# Editing an antibody against a sulfur carrier protein

The target is the sulfur carrier subunit of molybdopterin synthase from Alphaproteobacteria.

Target sequence: MKLLYFAWIRDDIGLDGEEISLPDGVKTVGELITLLKSRGDSYERGLRASEELKVAVNLEYANLDTPISDSDEVAFFPPVTGGKND

The binder is an antibody Fv, starting from: VH: QVQLQQSGPRLVRPSQTLSLTCAISGDSITASRTTYSWIRQSPSRGLEWLGRTYLLSSWKNDYAVSVKSRITVNPDTSRNQFTLQLNSVTPEDTALYYCARRQRDYGDYEIKQTFYWGQGTLVTVSS VL: QSALTQPASVSGSPGQSITISCTGTSSGGVNMNYVNWYQQHPDKAPKVLLYEVSKRPSGVSSRFSGSKSGNTASLTISGLQAEDQADYHCSSIINSTHRVFGGGTKLTVL

Folding the sequences together gives this model.
């Protein structure tokens, strides 16, 4: 699975992207976010407000309940609107 | 500039396969972060998304549940085009068919999108 | 039973503002944060007016604006002109990878 991180998500995590092997028990975008946040404080901080994040799966915007597979590309953007730190 | 040119038969008999082609000029079909779709329009159902193809590590497809058992969307990189095949057509498949290209550019806070549509092909399914 | 509901028709006079609604369900997997709006003149392909609720592609007039409140997205056309007479469609994402369209709205300029 290919992961891409944008804006303050990238800055907090310290990576613009990475490749991972998706564990068998992780089947949705929401479960993926939970897995990533368990990796440490930088991921917890970068993926805070996870219900408000914009996520794309295979070039299309997705929801927290969107199914995923190990062959997917998933991109994370900060919550919408306007200014930084809002 | 990018243009989409459609071609294919305008009359198809019931039970046959509907085949349409969308040729792309002004850019490669393998352009990064680009999605190629078929959409149809009828008076009774309006606009209906049928499916897409797109290139990650390999070509992938997503199909609408309503047509998933009958549809194939194929890229042809050597001809810079993509095709629609819809098997076992009925008169309910009579519609104006559009191909579309959506290019995406990842910004820091958004996906910026550029949209291209073919001219449309009216396909009538009747005996 | 479209996942997105639009009024069948709206009308307005030149110079007025009009609003076209597009209502979905959050429980149906439709994400109203990603509504697109399309203008379609007779015998023409749809043209994207707005994407992601309120974003205008290059070349689209600022007379077209979009907003969302709850499960309803709205297209507003200000300073209505004769050439705005067309069909208007909304779409959004359902079940992650599928796009669904509303039934369309016919705008008549009086």
């Amino acid at each position: 699975m290919k992961l891409l991180y944008f804006a303050w998500i990238r800055d907090d995590i310290g990576l613009d992207g990475e490749e991972i092997s998706l564990p068998d028990g992780v089947k949705t975008v929401g479960e993926l976010i939970t897995l990533l946040k368990s990796r440490g404080d930088s991921y917890e901080r970068g993926l805070r407000a996870s219900e408000e994040l914009k996520v794309a799966v295979n070039l299309e915007y997705a929801n927290l309940d969107t199914p995923i597979s190990d062959s997917d590309e998933v991109a994370f953007f900060p919550p919408v609107t306007g200014g930084k730190n809002d | 500039q990018v243009q989409l040119q459609q071609s294919g038969p305008r009359l198809v008999r019931p039970s046959q396969t509907l085949s349409l082609t969308c040729a792309i000029s002004g850019d490669s079909i393998t352009a990064s972060r680009t999605t190629y779709s078929w959409i149809r329009q009828s008076p009774s159902r309006g606009l209906e998304w049928l499916g897409r193809t797109y290139l990650l590590s390999s070509w992938k497809n997503d199909y609408a549940v309503s047509v998933k058992s009958r549809i194939t969307v194929n890229p042809d990189t050597s001809r810079n085009q993509f095709t629609l095949q819809l098997n076992s057509v009925t008169p309910e498949d009579t519609a104006l068919y559009y191909c579309a290209r959506r290019q995406r550019d990842y910004g820091d806070y958004e996906i910026k999108q550029t949209f291209y549509w073919g001219q449309g092909t009216l396909v009538t399914v009747s005996s | 039973q479209s996942a997105l509901t639009q009024p069948a028709s709206v009308s307005g006079s030149p110079g007025q503002s009009i609003t076209i609604s597009c209502t979905g369900t959050s429980s149906g997997g439709v994400n109203m944060n990603y509504v697109n709006w399309y203008q379609q003149h007779p015998d023409k392909a749809p043209k994207v007016l707005l994407y992601e609720v309120s974003k205008r592609p290059s070349g689209v007039s600022s007379r077209f604006s979009g907003s969302k409140s709850g499960n309803t997205a709205s297209l507003t056309i200000s300073g209505l002109q004769a050439e705005d007479q067309a069909d208007y469609h909304c779409s959004s994402i359902i079940n992650s990878t599928h796009r669904v369209f509303g039934g369309g709205t016919k705008l008549t300029v009086l």

The target site spans strands, loops and part of a helix, mixing hydrophobic and aromatic residues (F6, L59, Y61, F77) with polar ones (R10, K54, N58, E60). Binder residues are labelled heavy or light, and numbering is sequential along each chain. All structures and outcomes here come from computation, not from experiment.

Each candidate is built on and compared with the reference, the best design so far.

## Candidate 1

Q: What do heavy R33->Y, heavy Y54->L and light I93->V do?

A: Predicted affinity falls, so the reference stays. Both heavy positions keep their partners, but the shorter light V93 only grazes target E60 and Y61, and light N31 loses target N63. Looser packing may be responsible.

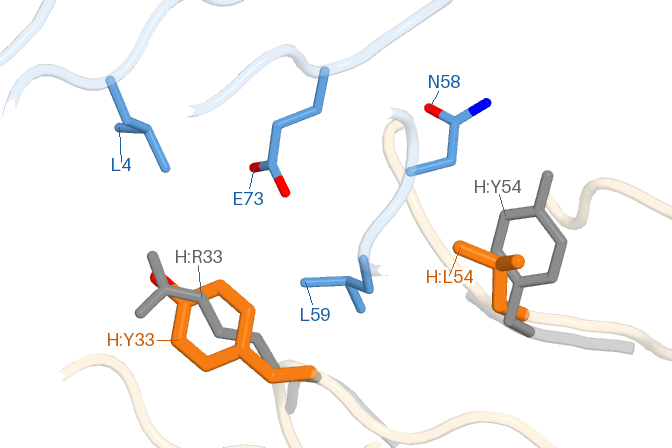
Heavy Y54->L and R33->Y near target N58 and L59, with old side chains gray, new ones orange and target residues blue. Throughout, dashed lines are the polar contacts of just the one model drawn; the text follows the consensus of the predictions, so the two can differ.

## Candidate 2

Q: How do heavy R102->V and light N31->D fare?

A: Predicted affinity rises sharply, making this the reference. Heavy V102, in CDR-H3, gives up a salt bridge to target E60, and light D31 loses a hydrogen bond to target N63, while heavy T35 gains contact with target L59. These contacts do not readily explain so large a gain.

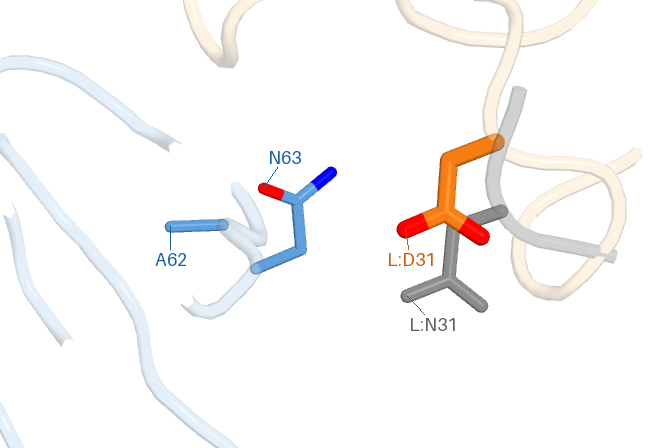
Light N31->D beside target A62 and N63.

## Candidate 3

Q: What follows from heavy R52->S, heavy Y106->L and light S96->T?

A: The set is computed to be strongly unfavorable and is dropped. In the reference, heavy R52 and light S96 hydrogen-bond to the target backbone, and heavy Y106 covers target F6, A75 and F77. The candidate cannot be placed reliably, so its contacts are unknown.

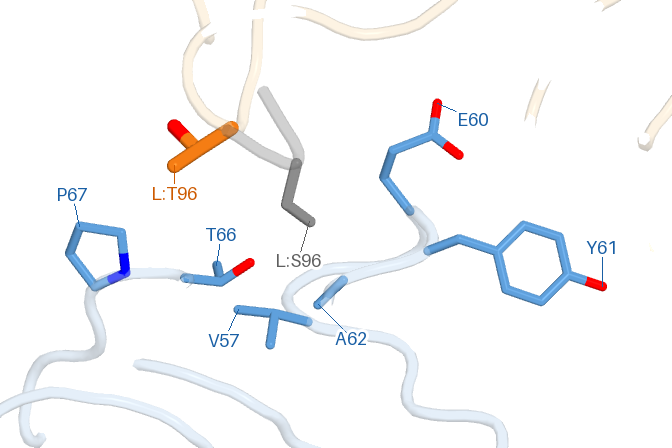
Light S96->T near target E60, A62 and T66, with the candidate overlaid on the earlier pose.

## Candidate 4

Q: What about heavy I29->V, heavy R104->M and light G29->K?

A: This combination is computed to be favorable and becomes the reference. Heavy M104 still lies against target L59 but loses arginine's hydrogen bond to that residue's backbone and its salt bridge to target E60. The other two positions make no lasting contact before or after. A nonpolar side chain may suit the leucine better, though no edit is isolated.

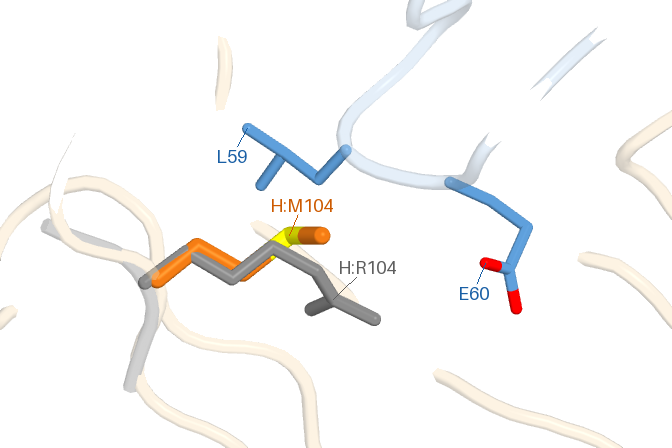
Heavy R104->M beside target L59 and E60.

## Candidate 5

Q: What comes of heavy M104->F, heavy I111->P and light I94->V?

A: Predicted affinity is about level, and the reference stays. Heavy F104 spreads from target L59 onto A56, E60 and Y61, whereas heavy P111 leaves target K54 and Y61, keeping only F77. Light position 94 remains out of contact. Gains and losses may cancel.

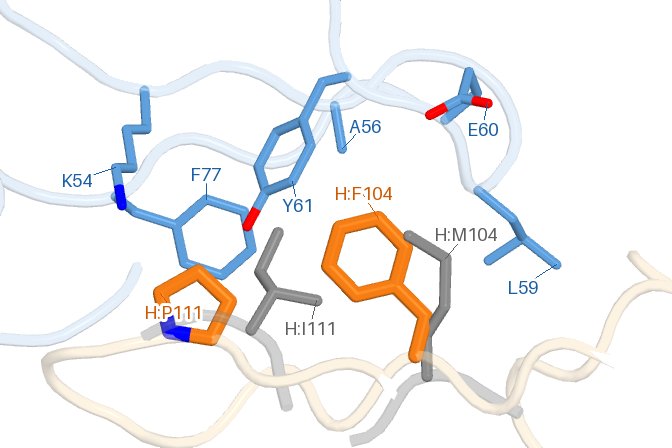
Heavy I111->P and M104->F among target L59, Y61 and F77.

## Candidate 6

Q: How does the design respond to heavy Y106->L and light E52->M?

A: Predicted affinity falls steeply, and neither is kept. Heavy L106 retains target F6 and F77 but misses L4 and A75. Light M52, in CDR-L2, touches target Y61 and V80 but forfeits the salt bridge to K54 and hydrogen bond to Y61. Both lost reach and lost polar pairing could matter.

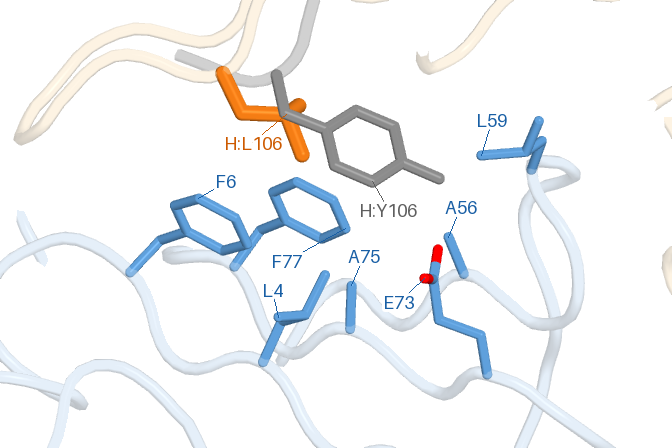
Heavy Y106->L facing target L4, F6, A75 and F77.

## Candidate 7

Q: What happens with heavy D108->V and light Y34->I?

A: The pair is computed to be unfavorable and is set aside. Heavy V108 still meets target A7 but loses the hydrogen bond to its backbone and the salt bridge to target R10. Light I34 stays against target Y61, so the missing carboxylate seems the likelier cause.

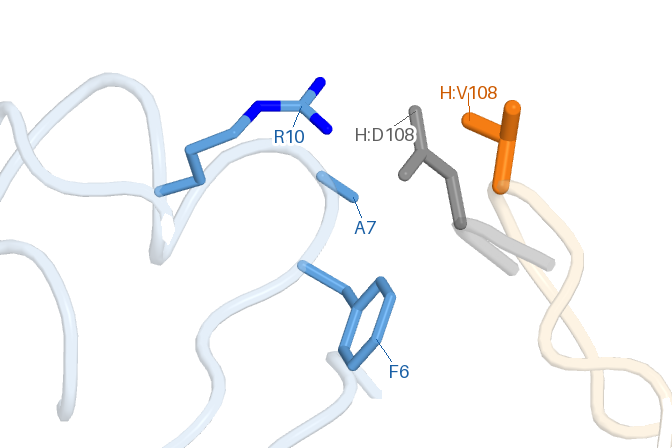
Heavy D108->V beside target A7 and R10.

## Candidate 8

Q: Where do heavy Y54->L and light E52->W lead?

A: Predicted affinity falls far below the reference, which stands. Light W52 contacts target Y61 but lacks glutamate's bonds to it and to K54, plausibly leaving that lysine's charge unbalanced. Heavy L54 loses target N58, and heavy R52 and D108 lose their hydrogen bonds to the target backbone.

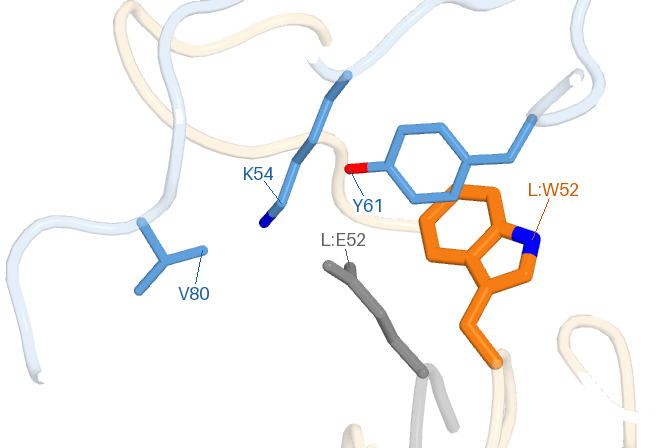
Light E52->W near target K54, Y61 and V80.

## Candidate 9

Q: What is the effect of heavy V102->N and light D31->N?

A: Predicted affinity hardly moves, and the reference remains. Light N31 regains its hydrogen bond to target N63, while heavy N102, like valine, makes no stable contact. This suggests that candidate 2 owed more to removing heavy R102 than to adding valine or aspartate.

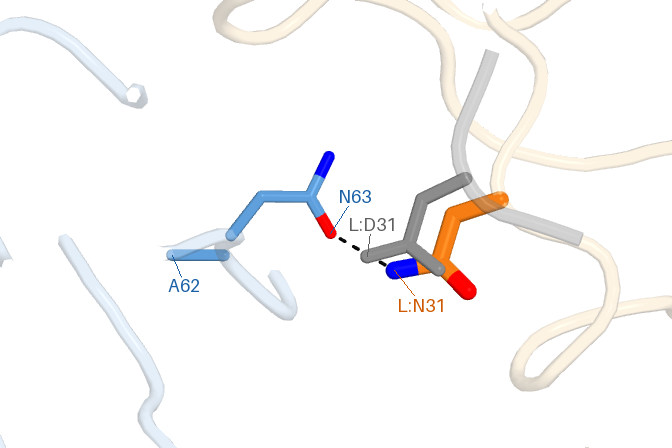
Light D31->N beside target A62 and N63.

## Candidate 10

Q: How do heavy R52->T, heavy E110->D and light S96->Q perform?

A: They are computed to be highly unfavorable and are discarded. Heavy T52, probably too short, loses the hydrogen bond to the backbone of target N58. Light Q96 leaves target Y61 and A62, and light R99 loses its salt bridge to target E60. Heavy D110 adds only glancing contacts.

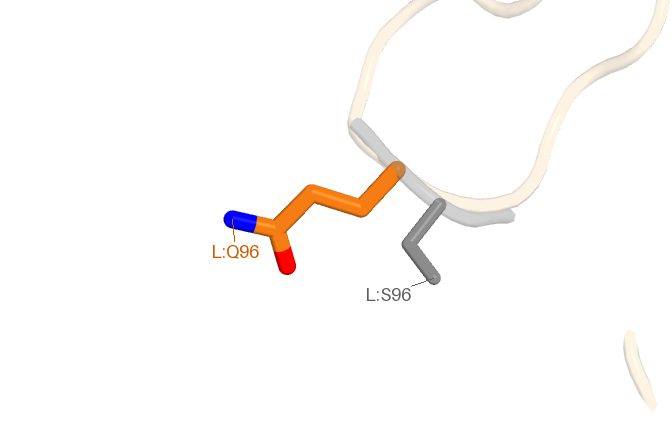
Light S96->Q, with the old binder overlaid on the new pose and no target residue near enough to draw.

## Candidate 11

Q: What do heavy Y106->F and heavy I111->P bring?

A: Predicted affinity falls, leaving the reference in place. Without its hydroxyl, heavy F106 no longer reaches target L4. Heavy P111 loses target K54, and heavy D108 parts from target A7. Proline was tolerated in candidate 5, which hints that the hydroxyl matters, although other edits there may have compensated.

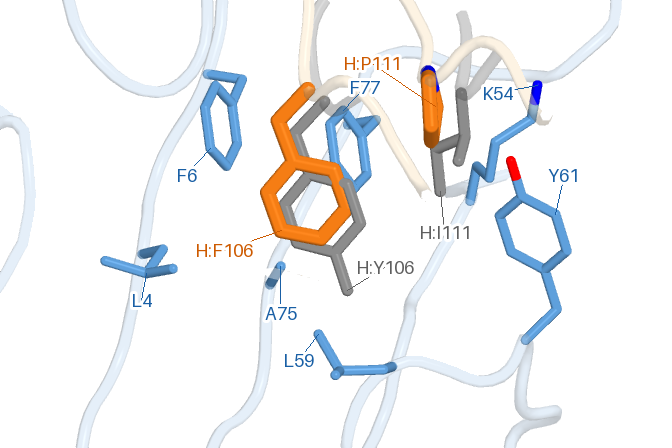
Heavy Y106->F and I111->P near target L4, F6, Y61 and F77.

## Candidate 12

Q: What about heavy G107->K with light Y34->R?

A: The pair is computed to be roughly neutral and is not adopted. Heavy K107 only brushes target F6 and F77, as glycine does. Light R34 takes over the contact with target Y61, so a ring seems dispensable at this CDR-L1 position.

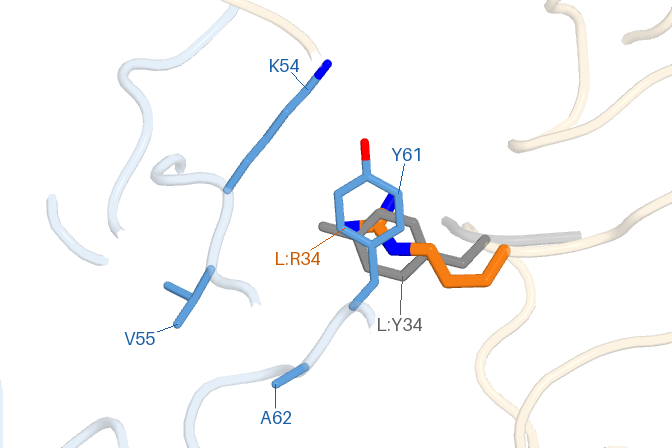
Light Y34->R near target K54 and Y61.

## Candidate 13

Q: What results from heavy L56->Y, light I93->A and light S96->Y?

A: A large fall in predicted affinity rules the set out. Heavy Y56 keeps target N58 but loses L59 and E73. In CDR-L3, light A93 leaves target E60 and Y61, and light Y96 loses the hydrogen bond to the target backbone. The binder shifts, perhaps because the resized side chains no longer fit.

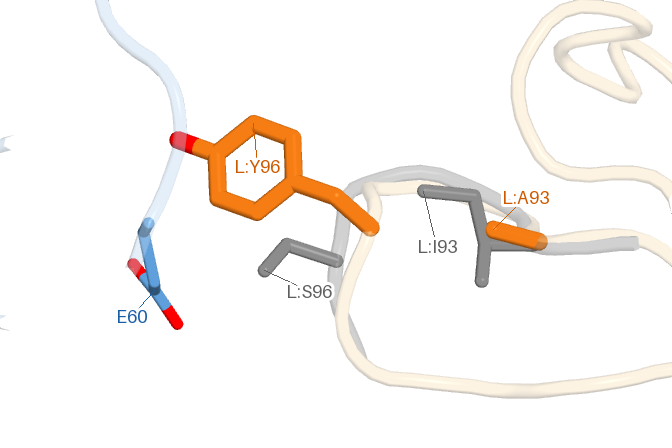
Light S96->Y and I93->A near target E60, with the old binder overlaid on the new pose.

## Candidate 14

Q: How do heavy R33->D, heavy Y54->F and heavy L56->F compare?

A: They are computed to be very unfavorable, so the reference holds. Heavy F54 and F56 both lose target L59. Heavy D33 keeps it but brings a negative charge near target E73. Repulsion and thinner packing may outweigh a new salt bridge between heavy K60 and target D72.

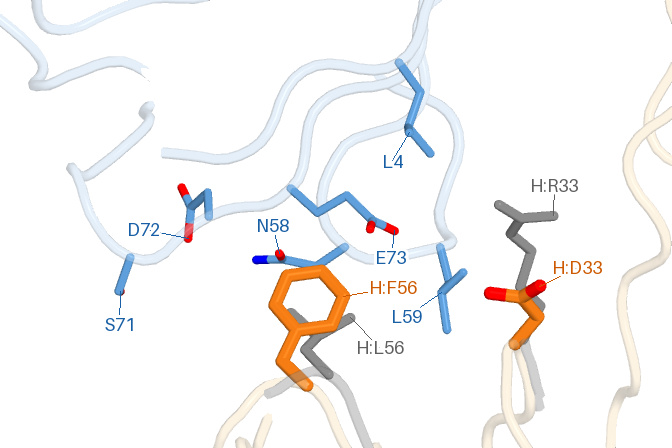
Heavy L56->F and R33->D around target N58, L59 and E73.

## Candidate 15

Q: What follows from heavy M104->I, heavy Q113->L and light S96->I?

A: Predicted affinity is essentially unchanged, as is the reference. Heavy I104 draws back from target L59. Heavy L113 and light I96 trade hydrogen bonds to target Y61 for nonpolar contact with Y61 and P67, respectively. New polar bonds from heavy Y54 and K60 may compensate.

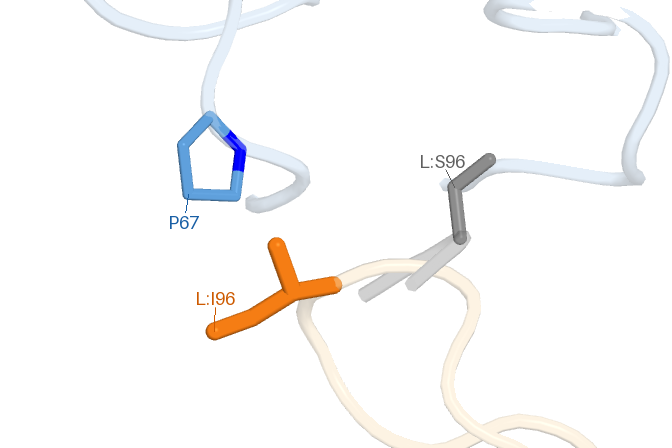
Light S96->I near target P67, with the old binder overlaid on the new pose.

## Candidate 16

Q: What do heavy T35->V, heavy L56->Y and heavy Y106->V do?

A: Predicted affinity falls sharply, and the edits are dropped. Heavy V35 loses target L59, and heavy V106 loses target L4 and A75. The pose moves, with heavy Y56 replacing heavy R52 as hydrogen-bond partner to the backbone of target N58. The new bonds apparently cannot repay the lost packing.

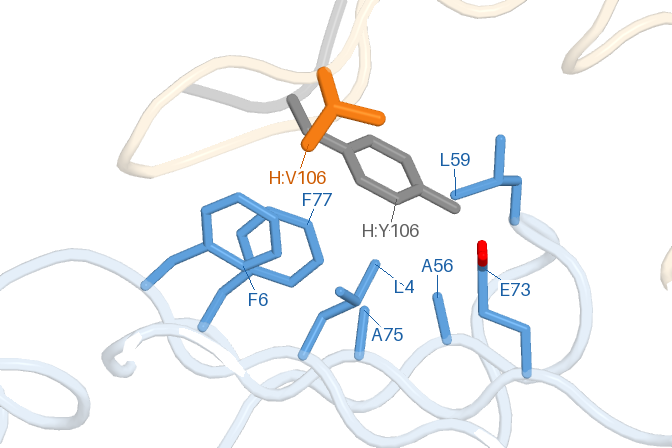
Heavy Y106->V facing target L4, F6, A75 and F77.

## The best design

Candidate 4 is the best overall, with predicted affinity far above the start. It carries heavy R102->V and light N31->D from candidate 2, plus heavy I29->V, heavy R104->M and light G29->K.

Final sequences: VH: QVQLQQSGPRLVRPSQTLSLTCAISGDSVTASRTTYSWIRQSPSRGLEWLGRTYLLSSWKNDYAVSVKSRITVNPDTSRNQFTLQLNSVTPEDTALYYCARVQMDYGDYEIKQTFYWGQGTLVTVSS VL: QSALTQPASVSGSPGQSITISCTGTSSGKVDMNYVNWYQQHPDKAPKVLLYEVSKRPSGVSSRFSGSKSGNTASLTISGLQAEDQADYHCSSIINSTHRVFGGGTKLTVL

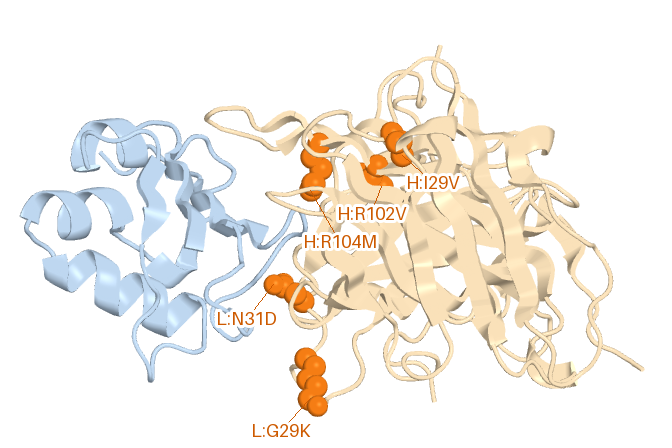
The final complex, with the target pale blue, the binder pale orange and side chains that differ from the start as orange spheres.

## What this target wants

Because edits came in groups, preferences at single positions are inferences. Over target L4, F6, A75 and F77, the predictions favor tyrosine at heavy 106; every candidate with something smaller there fares worse. Around target N58 and L59, they favor keeping the long hydrogen-bond donor heavy R52 and the packing of heavy Y54 and L56. Light I93 supplies useful bulk against target E60 and Y61.

The predictions also favor acidic side chains at light 52 and heavy 108, facing target K54 and R10. Near target E60, they favor keeping light R99 while making heavy 102 and 104 uncharged, with the latter hydrophobic. More salt bridges need not mean higher predicted affinity.

Edits to avoid on this evidence include aromatics at heavy 56, hydrophobic replacements for the paired acids, and a negative charge at heavy 33 beside target E73.